A tryptophan on the face of a helix, with a phenylalanine one turn away and glutamates on either side, marked the binding site on the target, a nucleotidyltransferase domain protein from Moorella. Nearby lay a hydrophobic strand and an aspartate-rich loop. The binder was a nanobody of 118 residues. All structures and outcomes here came from computational prediction rather than measurement, and real binding may differ.

Target sequence: MMAAKDLAIARKVKERLTGKIPLYEVRLFGSRARGQASPDSDLDLYLETGPLSREQKRLISEVAWEVGFENDVVIVPLAVNRNEALNGPFSISPLYRSIKKEGIKV

Starting nanobody: QVQLVEYGGGSVQAGGYLRLSCVASGSISSFEYMGWYRQAPGKERELVASINSDGRALYADSVKGRFTISRDNAKNTVYLQMNSLKPEDTAVYYCAAIEYYLGSSRYWGQGTQVTVSS

Structure prediction before any mutation:
Amino acid sequence: MMAAKDLAIARKVKERLTGKIPLYEVRLFGSRARGQASPDSDLDLYLETGPLSREQKRLISEVAWEVGFENDVVIVPLAVNRNEALNGPFSISPLYRSIKKEGIKV
Amino acid sequence: QVQLVEYGGGSVQAGGYLRLSCVASGSISSFEYMGWYRQAPGKERELVASINSDGRALYADSVKGRFTISRDNAKNTVYLQMNSLKPEDTAVYYCAAIEYYLGSSRYWGQGTQVTVSS
């Protein structure tokens, strides 16, 4: 039940960004993905992207802000370049492993 | 360190008005997004209004037309003008700031009480 609502919120972020940034993958992660969230928990959202312009980075934050406000939740986007996610230091981090293991693909 | 301090809370009769302010200080004195939350006794915290660095504002349906959020970047201050106050607006009002750039950070003030008597 909680995961279904959170997934719908995450889909809205994905929909508003699709076609406007080089977006390869979206995952809901963190306490909401584990089913351990309180109503006050952040909605943590992994965005795997291509190279982003300054304007595209701003668009990500604007969409997170708008969708978060509409749904009374704080959306925390984590945008990671695909090359860095696969080949950079992030690729071996506990956070990345948790996102890929436990994250819910949107 | 960053501090957010709220001012302007108090008691007022229904139909009255109050203006809240929130002054940001410390190592970061401006934020992309600032806003106001409120929490009434026995209820969950809710978003009231938020404003981006360009002055575009978002409002909860319950306060649209009655509340106005604004900011003065030179004074590192965000305001909430609350008109036509109702008893259901009674709550602790919290200033919040969110920085999505550079690793997303959230900051909260200590809150200021607003009490609206019928």

Residues were numbered sequentially along each chain, without an antibody numbering scheme. In the starting model, the nanobody's CDR1 and CDR2 loops faced the target helix carrying that tryptophan, W65, and framework residue L47 lay against the target's F69. CDR3 reached toward the target's strand at V74 to P77 and its loop at D42. A script chose the changes, all in the nanobody, and each variant was built on and compared with the incumbent, the best design up to that point.

The first variant combined E32H and Y33Q in CDR1 with S50L in CDR2. E32 had formed a salt bridge with the target's R58, Y33 had lain along S61, E62 and W65, and S50 had hydrogen-bonded to W65 beside F69. The result was a large predicted loss. No reliable pose emerged, perhaps because the changes removed a charge pair, an aromatic ring and a small hydrogen-bonding group at once.

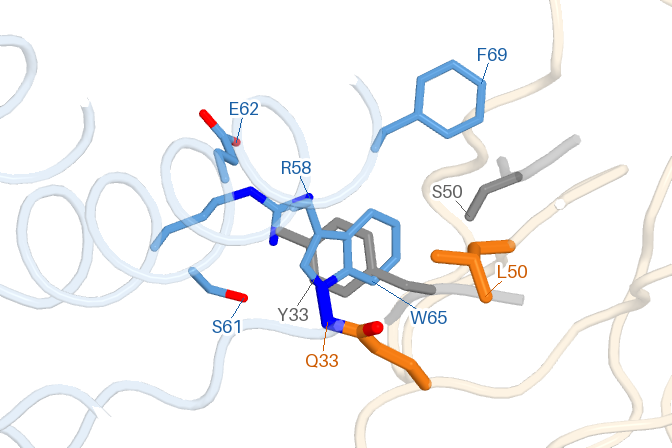
Y33Q and S50L near the target's E62, W65 and F69, with old side chains gray, new ones orange and target residues blue. These views use one predicted model apiece and draw its polar contacts as dashes; the text follows the consensus of the predictions, so the two can differ.

I51N and N52G came next, both in CDR2. I51 had only grazed the target's W65, whereas N52 rested on it and hydrogen-bonded to E62. A large loss was predicted, and the nanobody could not be placed with confidence. Glycine offers no side chain to the tryptophan, and a polar residue at 51 may have unsettled the loop.

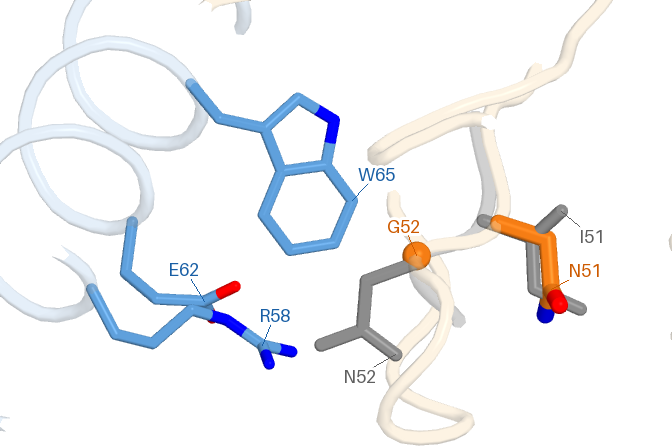
N52G and I51N, overlaid on the incumbent's pose near the target's E62 and W65.

Pairing Y33Q with N52S altered two residues that had each touched the target's E62 and W65. This produced a large predicted loss, with no dependable pose. Both replacements could still hydrogen-bond, which suggested that size and shape also mattered around the tryptophan.

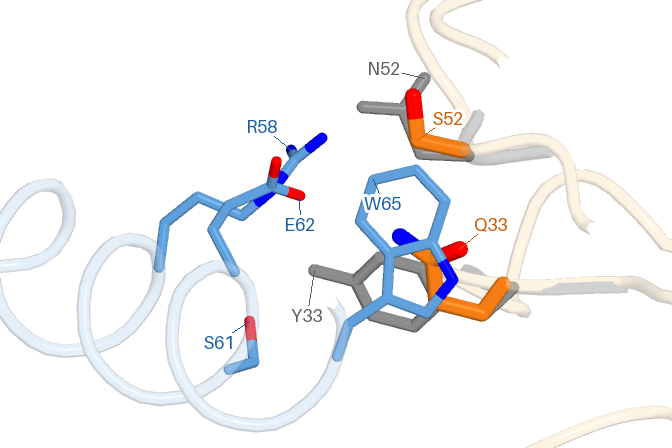
Y33Q and N52S, overlaid on the incumbent's pose near the target's S61, E62 and W65.

Another variant carried L58I in CDR2 and R106H in CDR3. The nanobody's L58 had covered the target's W65, E66 and F69, while R106 paired with D42 and leaned on V74. The predicted loss was large, and the binding geometry uncertain. Histidine is shorter than arginine and mostly uncharged, and isoleucine branches closer to the backbone than leucine, so either could have spoiled the fit.

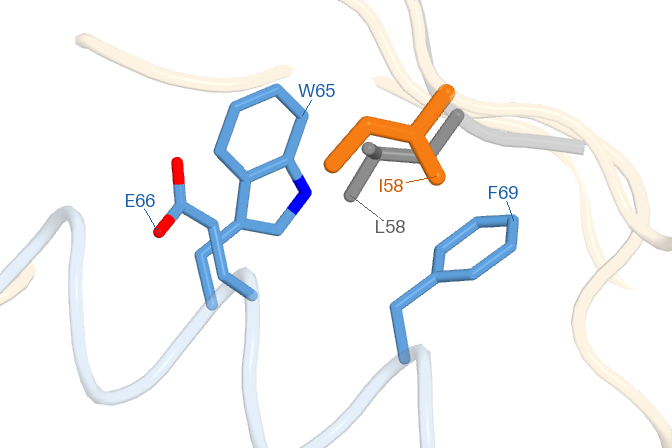
L58I beside the target's W65, E66 and F69.

S50A, I51T and L58M were all confined to CDR2, where the original residues had contacted the target's W65, I51 only faintly. Together they gave a large predicted loss and no credible pose. Alanine cannot supply the serine's hydrogen bond, and flexible methionine may have matched the aromatic patch less well than leucine.

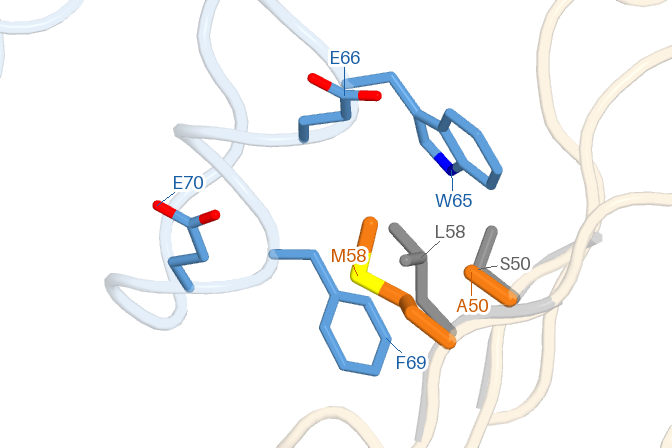
L58M and S50A, overlaid on the incumbent's pose near the target's W65, E66 and F69.

L102G and S105R replaced two CDR3 residues that had no stable contact with the target. The outcome was a predicted gain, and this variant became the incumbent. Neither new residue made a steady contact either. Elsewhere, the backbone of S104 gained a hydrogen bond to the target's D42 and R56 settled against W65, while Y33 lost contacts with S61 and E62. The effect was presumably indirect: glycine may have let the loop relax, or the added positive charge may have suited the acidic surface.

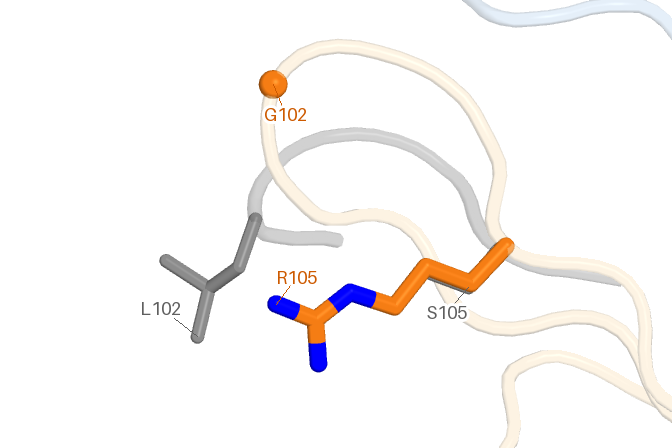
L102G and S105R, with the two designs superposed and no target residue near enough to draw.

On this background, Y100R and G103F were introduced into CDR3. Y100 had lain on the target's V76 and P77 and hydrogen-bonded to the backbone of I75, while G103 skirted D42 and V76. A large predicted loss followed. Neither replacement held a contact, S104 lost its hydrogen bonds to D42, and the nanobody's E32 came close to the like-charged E62. Arginine was probably a poor substitute for a ring on this hydrophobic strand, though phenylalanine may also have distorted the loop.

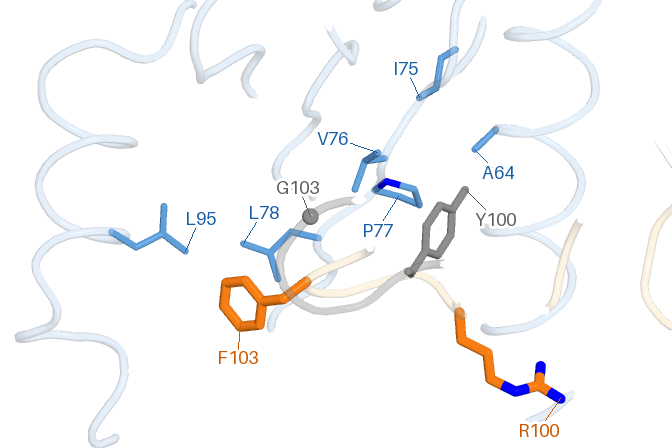
Y100R and G103F near the target's I75, V76 and P77.

Y33L was then combined with R106K. Y33 had packed against the target's W65, and R106 had engaged D42, V74 and the backbone of D40. The prediction was a large loss, without a trustworthy pose. Leucine keeps hydrophobicity and lysine keeps charge, but both lack the flat groups they replaced, and lysine cannot reproduce arginine's spread of hydrogen bonds.

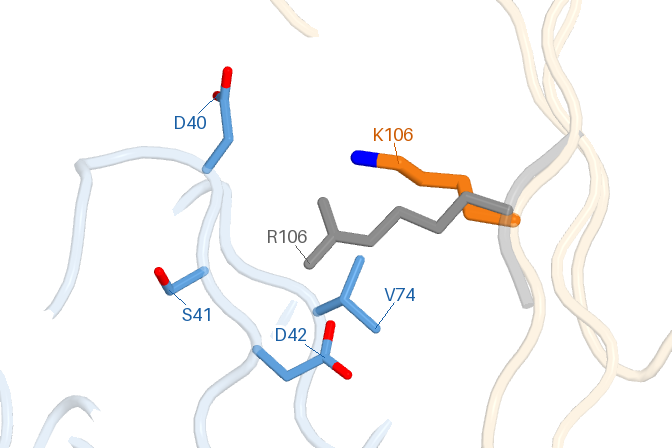
R106K, overlaid on the incumbent's pose near the target's D40, D42 and V74.

R106K also appeared alongside R56Y in CDR2. R56 had formed salt bridges with the target's E62 and E66 while resting on W65, and R106 had held the acidic loop. The pair brought a large predicted loss and left the pose unresolved. Tyrosine might pack on a tryptophan, but it offers no positive charge to the flanking glutamates.

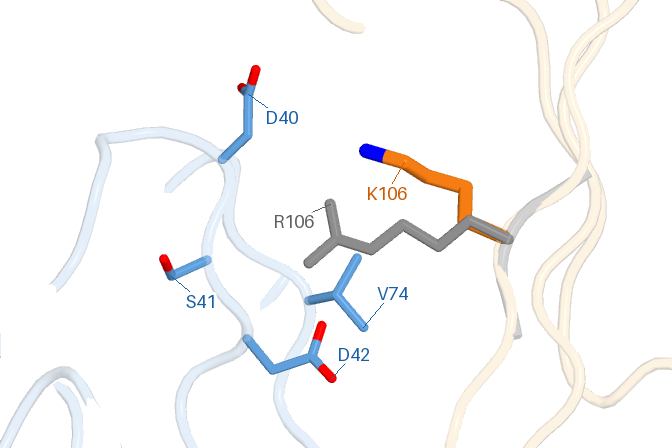
R106K, superposed on the incumbent's pose beside the target's D40, S41, D42 and V74.

N52M, D54W and S104F put hydrophobic side chains at three polar positions. N52 had touched the target's W65, D54 had paired with R58, and S104 had hydrogen-bonded to D42. The variant registered a large predicted loss. M52 still met W65, W54 lay on R58 and E62, and F104 lay on D42, V74 and V76. The new packing apparently did not repay the cost of covering charged residues while removing their polar partners.

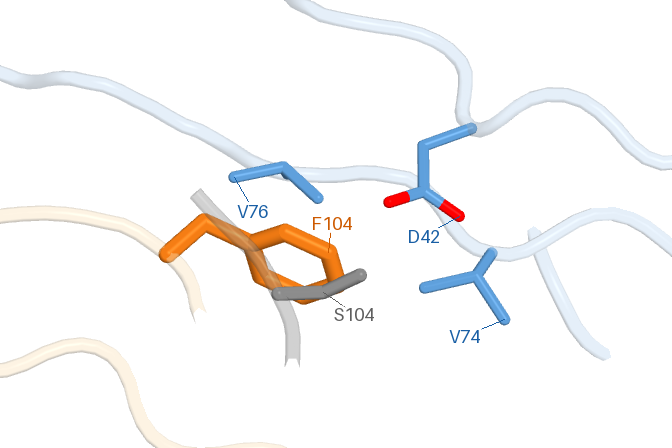
S104F beside the target's D42, V74 and V76.

E32I, A57P and Y100L spanned all three loops. E32 and A57 had merely brushed the target's S61 and W65, respectively, whereas Y100 sat on the I75 to P77 stretch. The predicted loss was large, and no convincing pose was found. Leucine lacks the tyrosine's reach and hydroxyl, and proline may have strained CDR2.

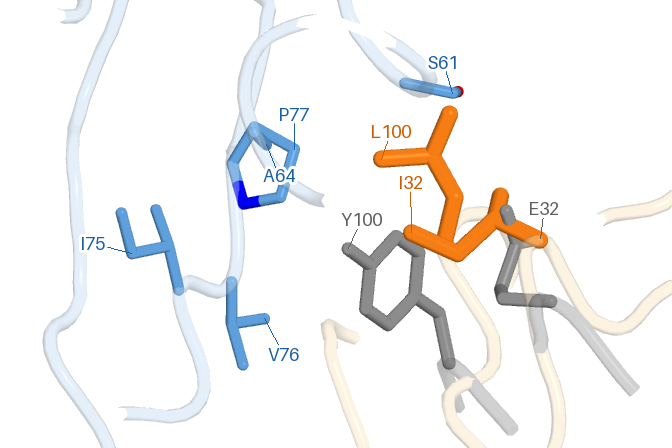
Y100L and E32I near the target's S61, I75, V76 and P77.

The next combination was N52W, R56H and R106K. N52 and R56 had both adjoined the target's W65, and the arginines had supplied salt bridges to E62, E66 and D42. These changes led to a large predicted loss, with the nanobody's placement in doubt. Crowding at position 52 and weaker charge pairing were both plausible causes. Because R106K always had company, its own cost remained unknown.

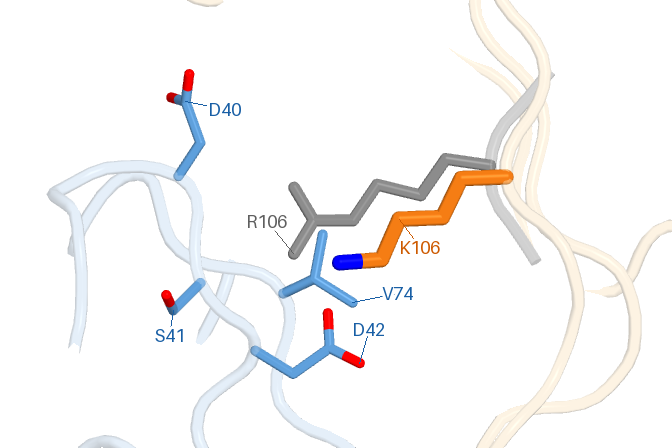
R106K, laid onto the incumbent's pose near the target's D40, D42 and V74.

Y33T and R106E changed the tyrosine that lay on the target's W65 and the arginine that gripped D40 and D42. The model predicted a large loss and offered no reliable pose. Glutamate would be expected to repel the acidic loop, while threonine would cover much less of the tryptophan.

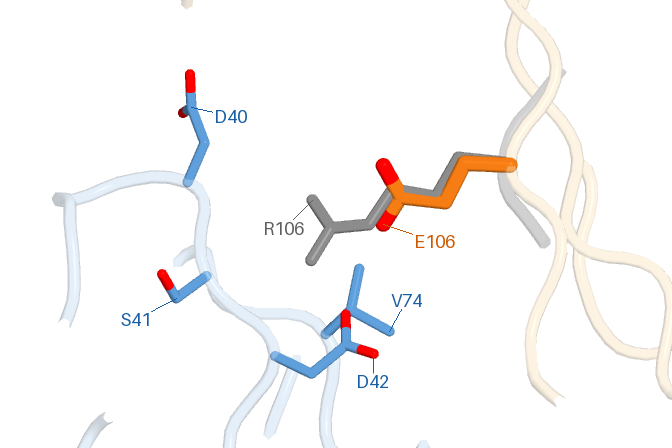
R106E, overlaid on the incumbent's pose near the target's D40, D42 and V74.

N52S, A57P and Y100R were then tried together. N52 had rested on the target's W65, A57 had lain at its fringe, and Y100 had covered V76 and P77. A large predicted loss resulted, again without a secure pose. Each change had featured in an earlier loss, and packing may have suffered on both helix and strand.

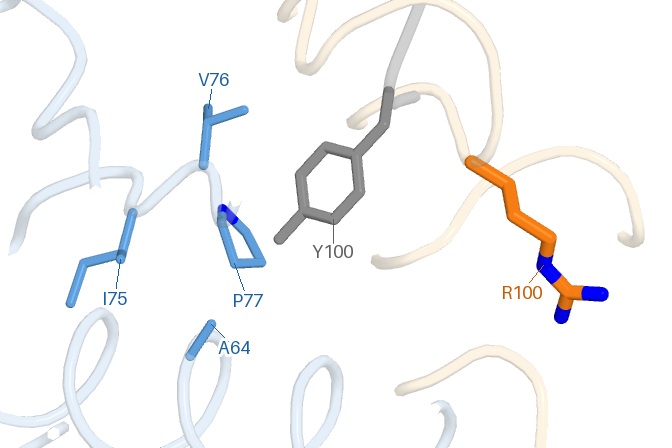
Y100R, overlaid on the incumbent's pose near the target's I75, V76 and P77.

Y59L in CDR2 was joined by I98V and E99K in CDR3. Y59 had only skimmed the target's F69, I98 had packed on V74, and E99 had no steady partner. This gave a predicted gain, and all three changes passed into the new incumbent. L59, V98 and K99 behaved much like their predecessors, but R105 now formed salt bridges with the target's D42 and D44 and lay on V76. Y100 and S104 gave up their hydrogen bonds to I75 and D42. Reversing the charge at 99 may have freed R105 to reach the aspartates, although no variant isolated that change.

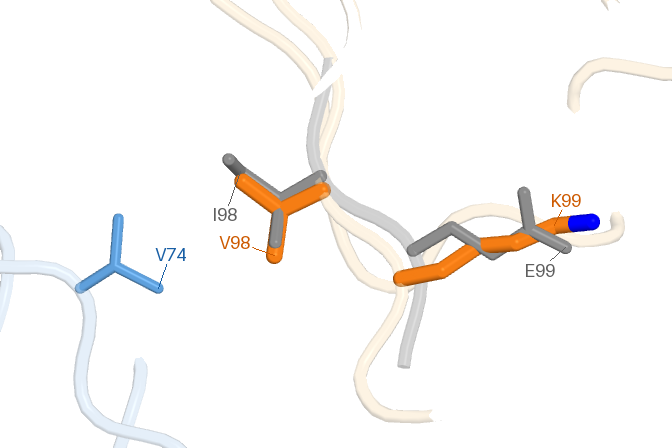
I98V and E99K near the target's V74.

D54N, V98R and R105V were applied to this design. D54 now scarcely reached the target's R58, V98 rested on V74, and R105 engaged D42, D44 and V76. The set incurred a large predicted loss. N54 stayed marginal and R98 still touched V74, but V105 contacted nothing steadily, and Y100 left V76 and P77. Y33 regained hydrogen bonds to S61 and E62, which apparently could not offset the weakened hold of CDR3.

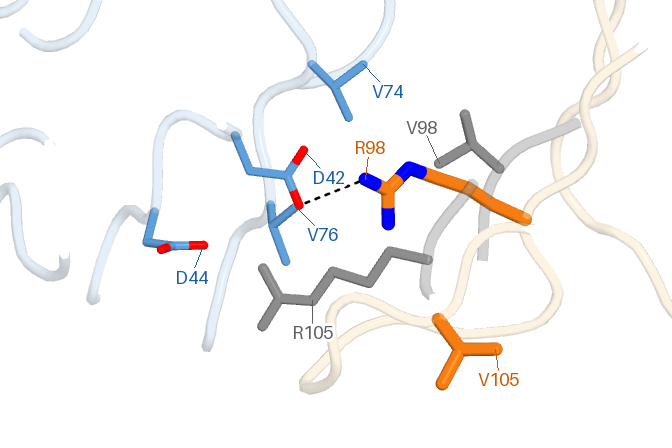
V98R and R105V near the target's D42, D44, V74 and V76.

Y33D, S50F and L59K bordered the aromatic patch. Y33 and S50 had contacted the target's W65, with S50 and, faintly, L59 also reaching F69. A large loss was predicted, and no firm pose emerged. Aspartate brought negative charge toward an acidic helix, and phenylalanine was probably too bulky for the serine's place.

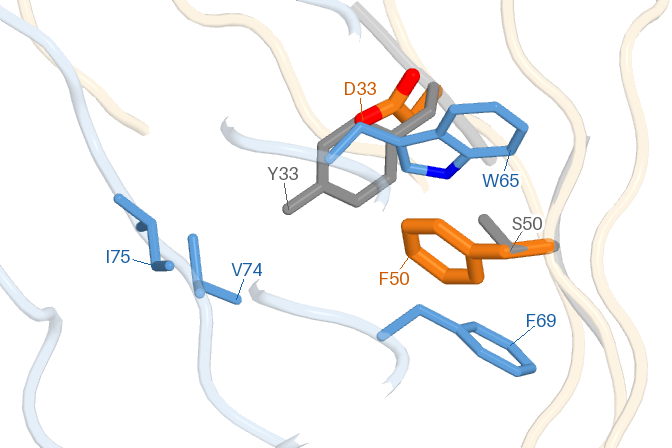
S50F and Y33D, overlaid on the incumbent's pose near the target's W65 and F69.

K99E restored the original glutamate and was paired with R105T. K99 had no steady contact, whereas R105 bridged the target's D42 and D44 and touched V76. The outcome was a predicted loss, milder than the others. Neither new residue engaged the target, although hydrogen bonds from Y100 to I75 and from S104 to D42 returned. These seemed only partial compensation for the missing salt bridges and positive charge.

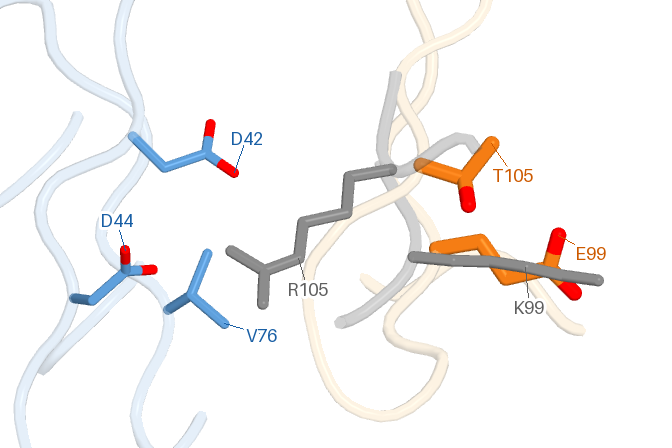
R105T and K99E near the target's D42, D44 and V76.

L59V and V98D altered a residue at the edge of the target's F69 and another that packed on V74. They produced a large predicted loss. V59 remained peripheral, D98 lost contact with the target, and the nanobody shifted, with R56 no longer packing on E62 or W65 and Y100 leaving V76. A carboxylate facing a valine, on a generally acidic surface, was the likelier cause.

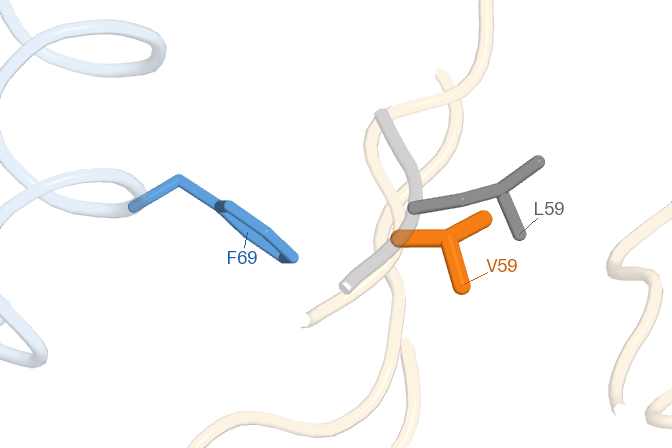
L59V beside the target's F69.

The best design overall was therefore the one carrying Y59L, I98V, E99K, L102G and S105R. It showed a large predicted gain over the start, and its interface was modelled with confidence.

Final nanobody: QVQLVEYGGGSVQAGGYLRLSCVASGSISSFEYMGWYRQAPGKERELVASINSDGRALLADSVKGRFTISRDNAKNTVYLQMNSLKPEDTAVYYCAAVKYYGGSRRYWGQGTQVTVSS

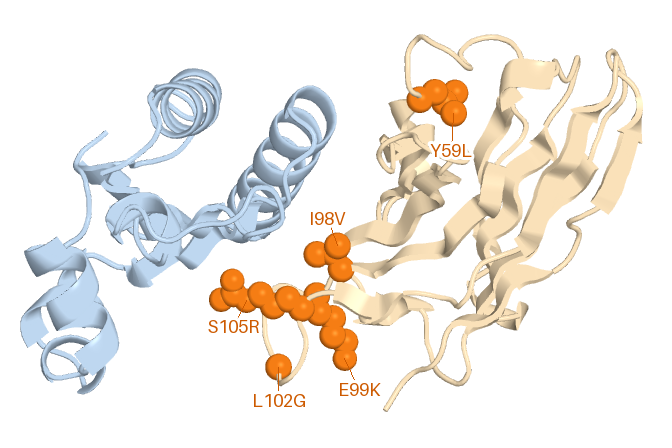
The final complex, with the target pale blue, the nanobody pale orange and side chains that differ from the start as orange spheres.

Because changes always came in groups, preferences at individual positions remained inferences. The predictions favored a binder that enclosed the target's W65 and F69 with an aromatic Y33, a small hydrogen-bonding S50, a compact N52 and the leucines at 47 and 58. The target's strand was best met by a modest hydrophobic residue at 98, against V74, and a tyrosine at 100, across V76 and P77. Its acidic groups favored arginines, with R56 facing E62 and E66, R105 facing D42 and D44, and R106 facing D42 and the backbone of D40. The predictions argued against negative charge in CDR3, bulky hydrophobic groups over the target's charged residues, and replacing the tyrosines at 33 and 100 or the interface arginines, even with similar side chains. Both predicted gains came from changing residues with little direct contact, or trimming one slightly, while keeping this core in place.